Scientist: The target is a polyketide cyclase/dehydrase/lipid transport protein from Betaproteobacteria: MPQFVEVQHQQWIAASPATVRAQFADLDHHIQANVHPKLHFQVLERQASSARYVQEVRLLGIKQRDVFERRIEADGSMLDRSVEGFNAGGSLQFRFLPEMQSGRAGTLVDIVIRLPLPPMIGGLLRPLLAAQIRKELTVAALEDRDDIERRGYPRAQPGARMNFRSSANAASGSSRQAP

The starting binder is a nanobody, numbered sequentially along its chain: EVQLVESGGGVVQPGGSLRLSCAASGFTFSKNVMYWYRQAAGIERELIASISTSGKPDYVDSVKGRFTISRDNSENTMYLQMNSLRAEDTGLYYCAKEPSRNDRVSDVDPDAGLVWGQGTLVTVSS

Computed backbone of the complex, before any changes:
Amino acid sequence: MPQFVEVQHQQWIAASPATVRAQFADLDHHIQANVHPKLHFQVLERQASSARYVQEVRLLGIKQRDVFERRIEADGSMLDRSVEGFNAGGSLQFRFLPEMQSGRAGTLVDIVIRLPLPPMIGGLLRPLLAAQIRKELTVAALEDRDDIERRGYPRAQPGARMNFRSSANAASGSSRQAP
Amino acid sequence: EVQLVESGGGVVQPGGSLRLSCAASGFTFSKNVMYWYRQAAGIERELIASISTSGKPDYVDSVKGRFTISRDNSENTMYLQMNSLRAEDTGLYYCAKEPSRNDRVSDVDPDAGLVWGQGTLVTVSS
Repeated sequence: MPQFVEVQHQQWIAASPATVRAQFADLDHHIQANVHPKLHFQVLERQASSARYVQEVRLLGIKQRDVFERRIEADGSMLDRSVEGFNAGGSLQFRFLPEMQSGRAGTLVDIVIRLPLPPMIGGLLRPLLAAQIRKELTVAALEDRDDIERRGYPRAQPGARMNFRSSANAASGSSRQAP
Repeated sequence: EVQLVESGGGVVQPGGSLRLSCAASGFTFSKNVMYWYRQAAGIERELIASISTSGKPDYVDSVKGRFTISRDNSENTMYLQMNSLRAEDTGLYYCAKEPSRNDRVSDVDPDAGLVWGQGTLVTVSS
């Protein structure tokens, strides 16, 4: 009996693979711009081709906290593995493929999520869980698309002199934005 | 080592034609989607054409009907036939191969996830 549920989603975004990958990799931007309102991130470590971060999300009413280790592979793909927490042993894989749609150059983001099932749940509940995960993944992917296509990533860094009217108690962490 | 070498660029008048070539080595050419990009001064490289492993082409609207991408898998060579050239077609033209898990890290552009050639200059001017 397989111990995993696997979900795949593809999202086309009207921007270059370099820009889309940079936005997906930019955890500090995701925190500061609140790209995914349901997700909460904390960056623990960052290097040129890897990162370590905390992600918290509520799925099916259950708060899930994981520590992920991210690697950027030679082919430009990203692989995030949960090394600690609710979904330990799970993974997310992102590929960024050049693709034209309707005469426009863009990127097809191919996203695969694998999450472990508790042994007692088994295969009978897998389709229901997969459907819920796909729904949440689809919403998140559209949020990244809107951040890039409508909100204009990359955009002015938080250190730029911007006129803010509301106070924000954003989670703090060492952060760097893509150049 | 993956190598992509573009050639065929030059100076032409508006309405003229050029044929660009991309000689490939260091990978299995027939198993890779290939691309043409161009870069005008002061802007990012833009994807203008792609060709699948089976030879199916695709184009951005700005070149559709004027440019034709093709490949010869027996010669490990990709081509771009450019007709009805306009001043805005001026720039550096690059070939690129799709990302692959088998590529060496030194061969891959970490910002784009692609492997690039050196480029060939096309100048369209009267």

Colleague: Every structure and outcome here is a computed prediction, with no experimental measurement behind it.

Scientist: What does D111Y, in the binder's CDR3, do?

Colleague: It is predicted to impair binding. D111 forms a hydrogen bond through its backbone to the target's R21. Tyrosine has the same backbone atoms, but this candidate cannot be placed reliably on the target, so the cause is unclear. The starting design remains the baseline.

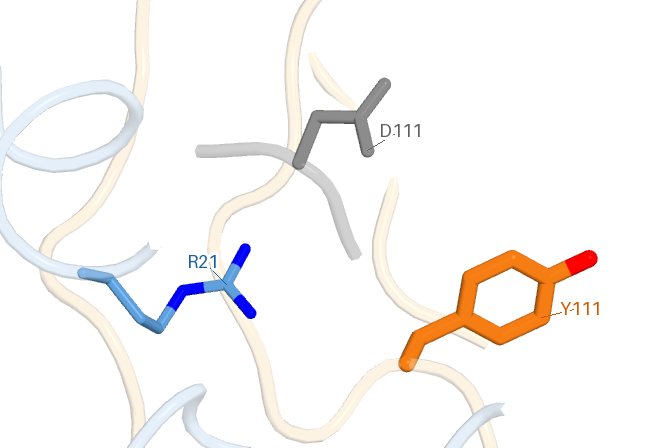
D111Y is overlaid on the earlier design's pose, with the old side chain gray, the new one orange and target R21 blue. These views use one predicted model apiece and draw its polar contacts as dashes; the discussion ignores those that don't recur across predictions.

Scientist: What about P99A, in the same loop?

Colleague: That is predicted to improve binding greatly, and it becomes the baseline. Both proline and alanine rest against target D75, so the contacts don't explain the gain. Removing proline's ring may ease crowding or let the loop adopt a more suitable shape.

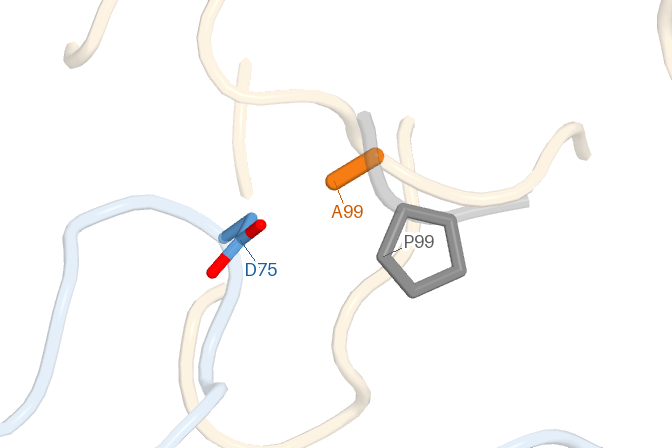
P99A is shown beside target D75.

Scientist: With A99 in place, how does Y35L in CDR1 fare?

Colleague: It is predicted to be severely damaging. Y35 lies against target P98, whereas the leucine candidate has no dependable placement. Aromatic rings often stack well on proline, and a shorter, branched leucine probably cannot replace that flat surface.

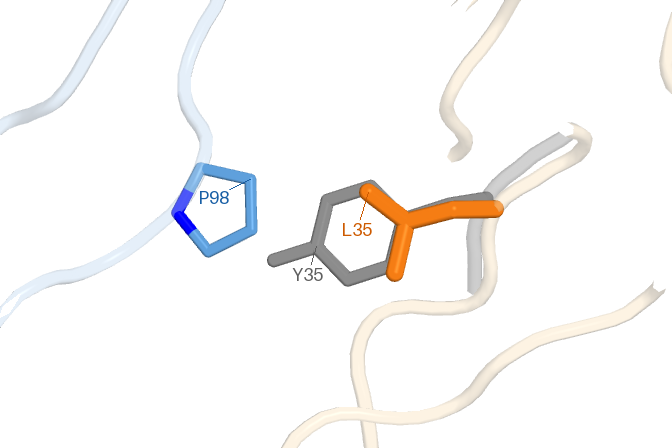
Y35L appears with target P98.

Scientist: And if A99 in CDR3 becomes phenylalanine, A99F?

Colleague: The prediction is a large loss of binding. Phenylalanine keeps alanine's contact with target D75 and reaches A74 as well. Touching more of the target need not mean fitting it better: the ring may crowd this target loop or push CDR3 out of position.

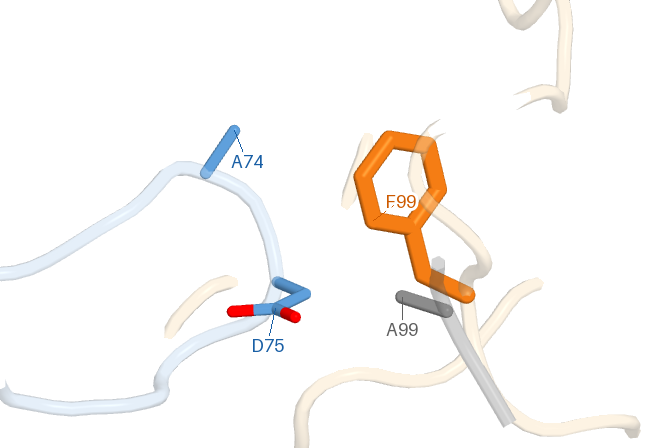
A99F is drawn with target A74 and D75.

Scientist: How does D111W in CDR3 compare with the baseline?

Colleague: It is predicted to be damaging. The backbone hydrogen bond to target R21 survives, and tryptophan adds contact with R21 and A22. Those additions may not make up for replacing a small, negative side chain near an arginine with a bulky, neutral one.

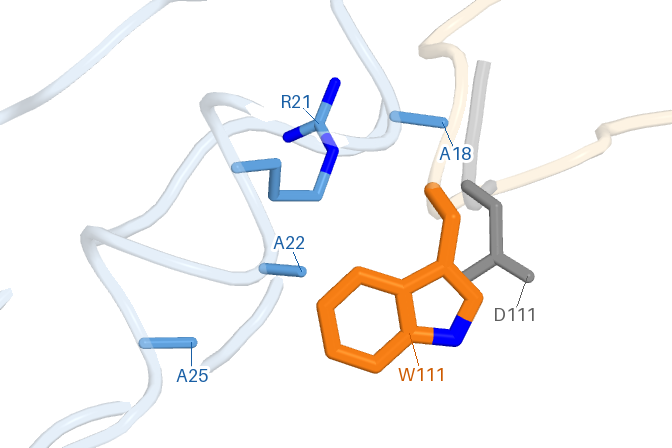
D111W is shown among target A18, R21, A22 and A25.

Scientist: Over in CDR2, what happens with D58T?

Colleague: Predicted binding falls sharply. D58 sits against target M100, on a strand, and with threonine the binder's position becomes uncertain. Threonine removes the charge and branches close to the backbone; either could disturb the local fit.

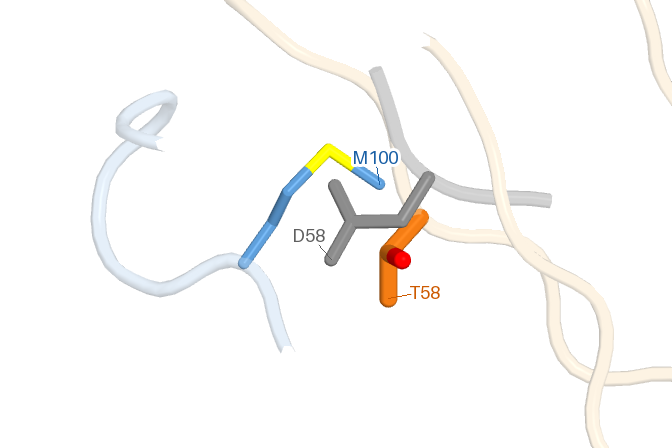
D58T appears next to target M100.

Scientist: What is the outcome for P110D in CDR3?

Colleague: It is predicted to impair binding heavily. Either residue makes a backbone hydrogen bond to target R21, so that contact offers no explanation. Aspartate gains no salt bridge to the arginine, and bringing a charge into the interface without a partner may be costly.

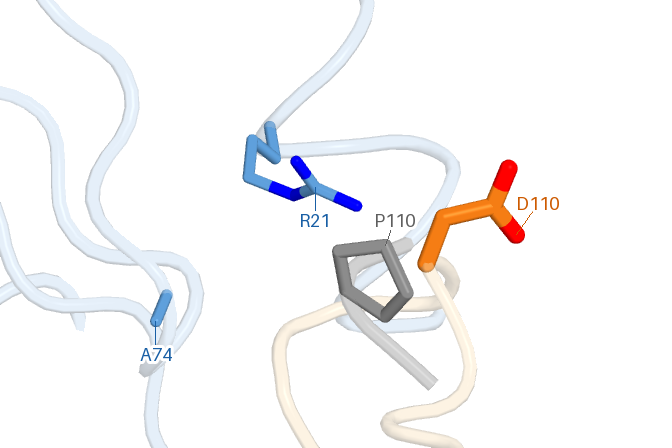
P110D is drawn alongside target R21 and A74.

Scientist: And R101S, also in CDR3?

Colleague: This change is predicted to be damaging. Arginine and serine both just graze target D75, but elsewhere the binder's D111 loses its backbone hydrogen bond to target R21. That suggests serine alters how the loop sits, with effects beyond its own position.

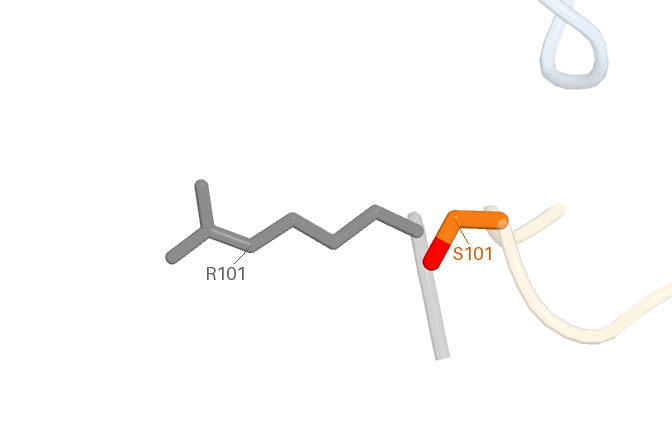
R101S is shown with no target residue close enough to draw.

Scientist: What does leucine do at CDR3 position 99, as A99L?

Colleague: It is predicted to impair binding. Leucine meets target D75 just as alanine does, adding bulk without a new partner. With proline and phenylalanine also behind alanine, the likely reading is that this spot suits a small side chain.

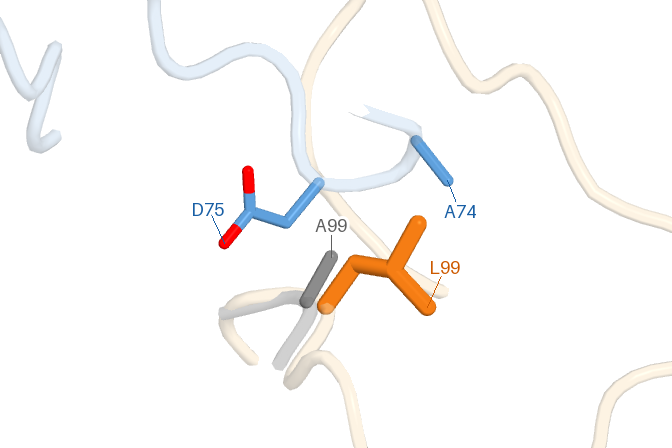
A99L appears beside target A74 and D75.

Scientist: How about D58Q in CDR2?

Colleague: Glutamine is predicted to be damaging there. It preserves aspartate's contact with target M100, so no lost partner accounts for the result. Since threonine also falls short, aspartate's charge or particular shape may matter more than polarity alone.

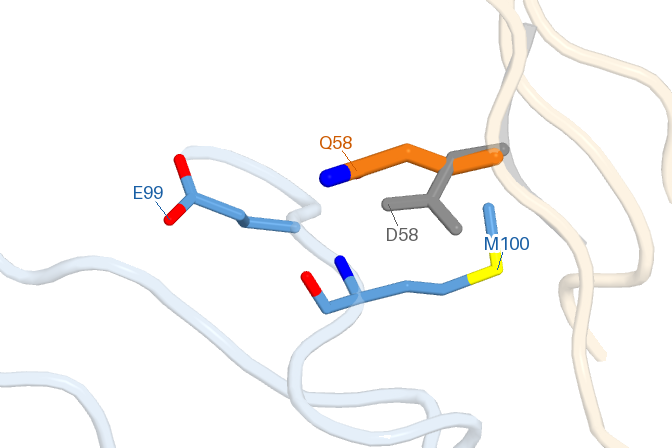
D58Q is drawn with target E99 and M100.

Scientist: Staying in CDR2, what comes of S50V?

Colleague: Binding is predicted to suffer greatly. Serine only brushes target M100, while valine makes fuller contact. A hydrophobic group beside methionine looks attractive, but valine may crowd it, or the binder may need serine's hydroxyl to keep its local shape.

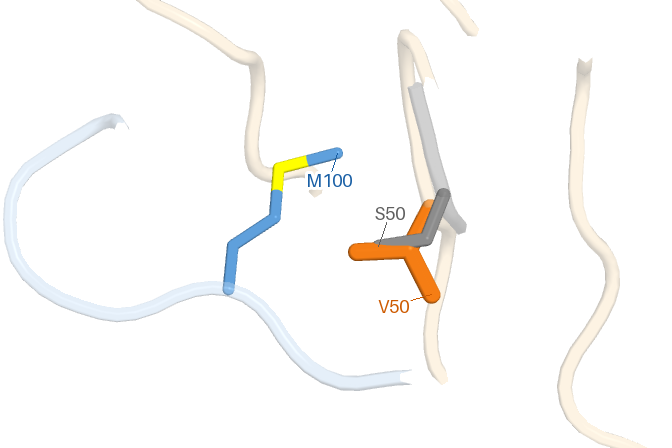
S50V is shown near target M100.

Scientist: What about G113R in CDR3?

Colleague: It is predicted to be highly damaging. Glycine makes only glancing contact with target R21 and D75, and the arginine candidate has no trustworthy bound arrangement. Arginine could in principle pair with D75, but it may lack room, repel R21 or disrupt a turn that relies on glycine's flexibility.

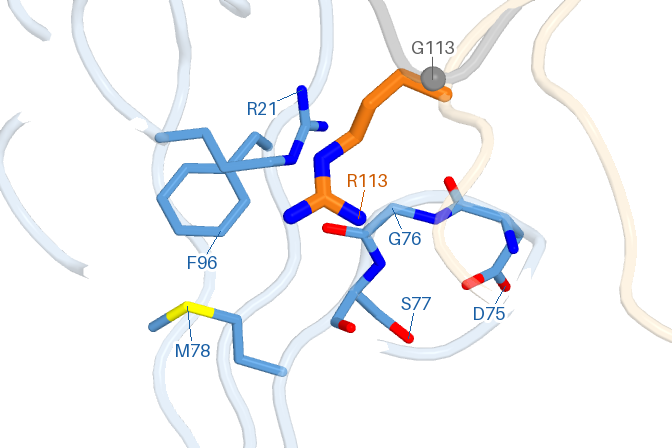
G113R is overlaid on the earlier design's pose, among target R21, D75, G76, S77, M78 and F96.

Scientist: How does the CDR2 change D58W turn out?

Colleague: It is predicted to impair binding severely. The baseline has D58 against target M100, but the tryptophan complex is too uncertain to assign contacts. The large ring may be hard to accommodate. Threonine, glutamine and tryptophan differ widely, yet all lose to aspartate, which points to a preference for a short, acidic residue.

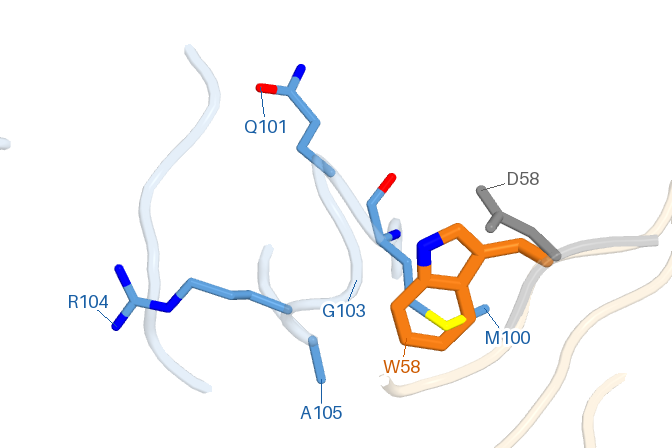
D58W is superimposed on the earlier design's pose, with target M100, Q101, G103, R104 and A105.

Scientist: What happens with E98V in CDR3?

Colleague: It is predicted to be advantageous, so the baseline now carries E98V/P99A. Glutamate forms a salt bridge with target R95 and lies against L97. Valine gives up the bridge and keeps the L97 contact, while the binder's Y35 gains a hydrogen bond to the backbone of target P98. A compact hydrophobic residue plausibly suits the leucine and lets the binder settle against this strand, outweighing the lost charge pair.

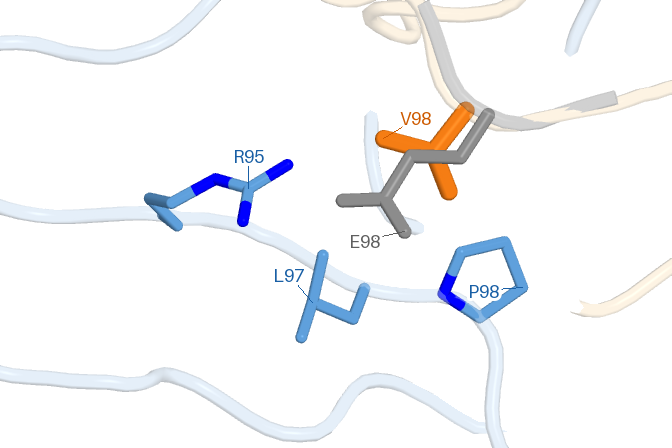
E98V is shown with target R95, L97 and P98.

Scientist: On that baseline, what does P110Y in CDR3 do?

Colleague: It is predicted to be tolerated, with binding about level. Proline's backbone hydrogen bond to target R21 gives way to a tyrosine contact with target A74, and the binder's R101 gains a hydrogen bond to target S77. The gains and the loss may cancel. The baseline keeps P110.

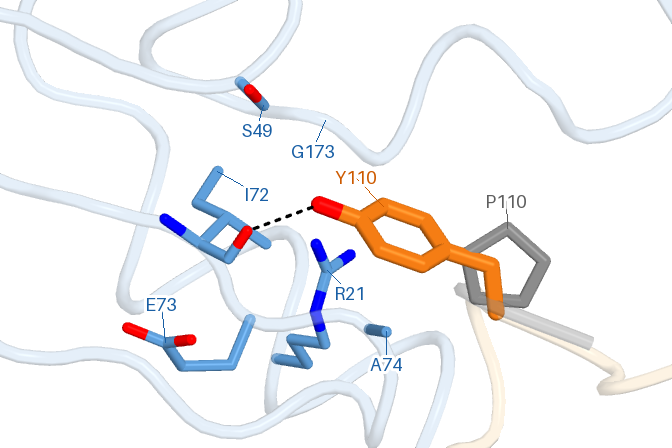
P110Y appears with target residues including R21, I72, E73 and A74.

Scientist: How does A99F fare now that its CDR3 neighbour is V98?

Colleague: It is again predicted to be damaging, though by a smaller margin than before. Phenylalanine touches target A74 in addition to the D75 that alanine contacts. The apparent preference for a small residue holds with either neighbour, and A99 stays.

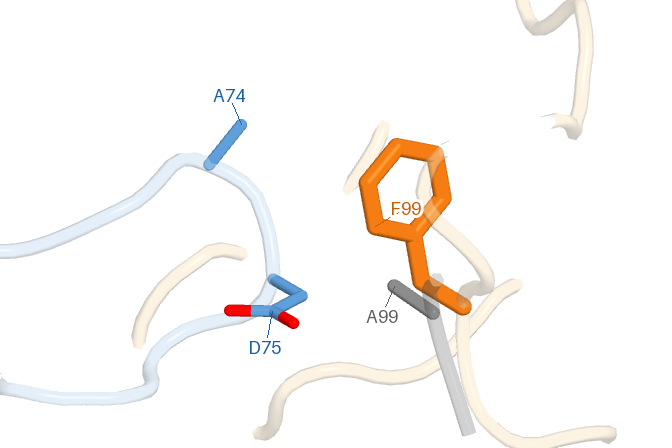
A99F is pictured next to target A74 and D75.

Scientist: And D111Y, in this version of CDR3?

Colleague: Here it is predicted to be tolerated, with no clear gain, so D111 is retained. In this baseline, aspartate touches target R176 and forms a salt bridge with it, besides its backbone hydrogen bond to target R21. Tyrosine keeps only the R21 bond, which suggests the bridge is dispensable. The same change is predicted to harm the starting design, so its effect seems to depend on the rest of the loop.

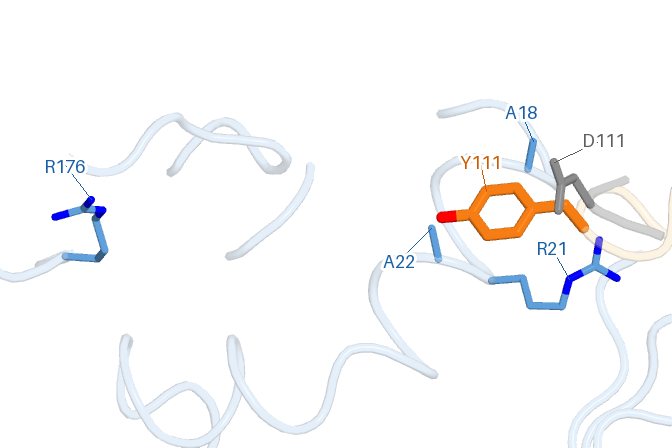
D111Y is drawn among target A18, R21, A22 and R176.

Scientist: What does R101Q in CDR3 give?

Colleague: Predicted binding is essentially unchanged, and the baseline stands. Arginine rests against target E73, whereas glutamine only skims D75. A positive charge therefore seems unnecessary here. Glutamine's length may preserve something serine cannot, but those candidates come from different baselines, so the comparison is loose.

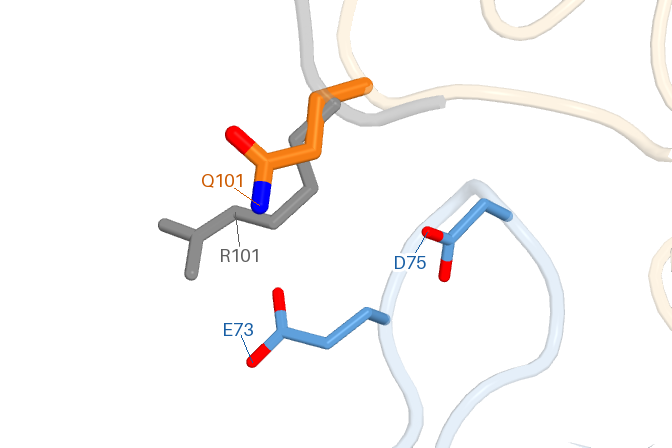
R101Q is shown beside target E73 and D75.

Scientist: Which design is best overall?

Colleague: It is the E98V/P99A nanobody: EVQLVESGGGVVQPGGSLRLSCAASGFTFSKNVMYWYRQAAGIERELIASISTSGKPDYVDSVKGRFTISRDNSENTMYLQMNSLRAEDTGLYYCAKVASRNDRVSDVDPDAGLVWGQGTLVTVSS

It is predicted to bind far better than the starting design, with moderate confidence in the modelled interface.

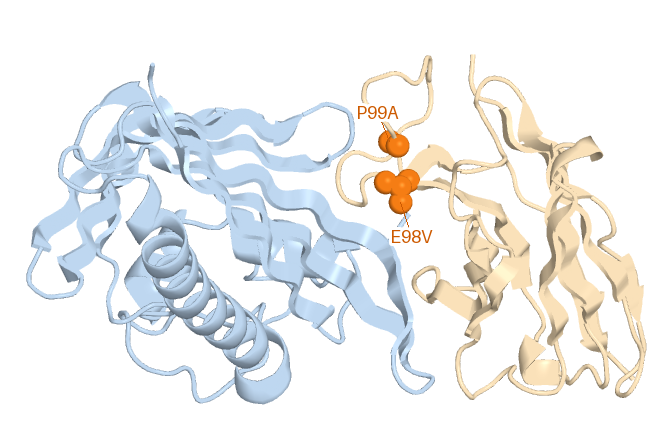
The whole final complex has the target in pale blue and the binder in pale orange, with the E98V/P99A side chains as orange spheres.

Scientist: So what does this target want from a binder?

Colleague: The predictions favor a close fit along the target strand that carries L97, P98 and M100. On the binder, that means compact, hydrophobic V98 against L97, and aromatic Y35 and nonpolar L114 against P98, with Y35 also hydrogen bonding to its backbone. The binder's hydrophobic framework residues L47 and V60 cover target M100 and A105, and its D61 makes a backbone-to-backbone hydrogen bond with target G103, though no candidate probes those positions or L114. Beside M100, the binder does best with short, acidic D58 and small, polar S50.

Near target D75 and R21, the predictions favor small binder residues, A99 and G113, with P110 and D111 offering backbone hydrogen bonds to R21. Once E98V/P99A is present, R101Q, P110Y and D111Y are each tolerated individually. The binder changes to avoid are added bulk at 50, 99 or 113, leucine at 35, aspartate at 110 and replacement of D58; R101S and D111W are also unfavorable on the P99A baseline. Extra contacts or a salt bridge do not guarantee better predicted binding, and both advantageous changes make a side chain smaller.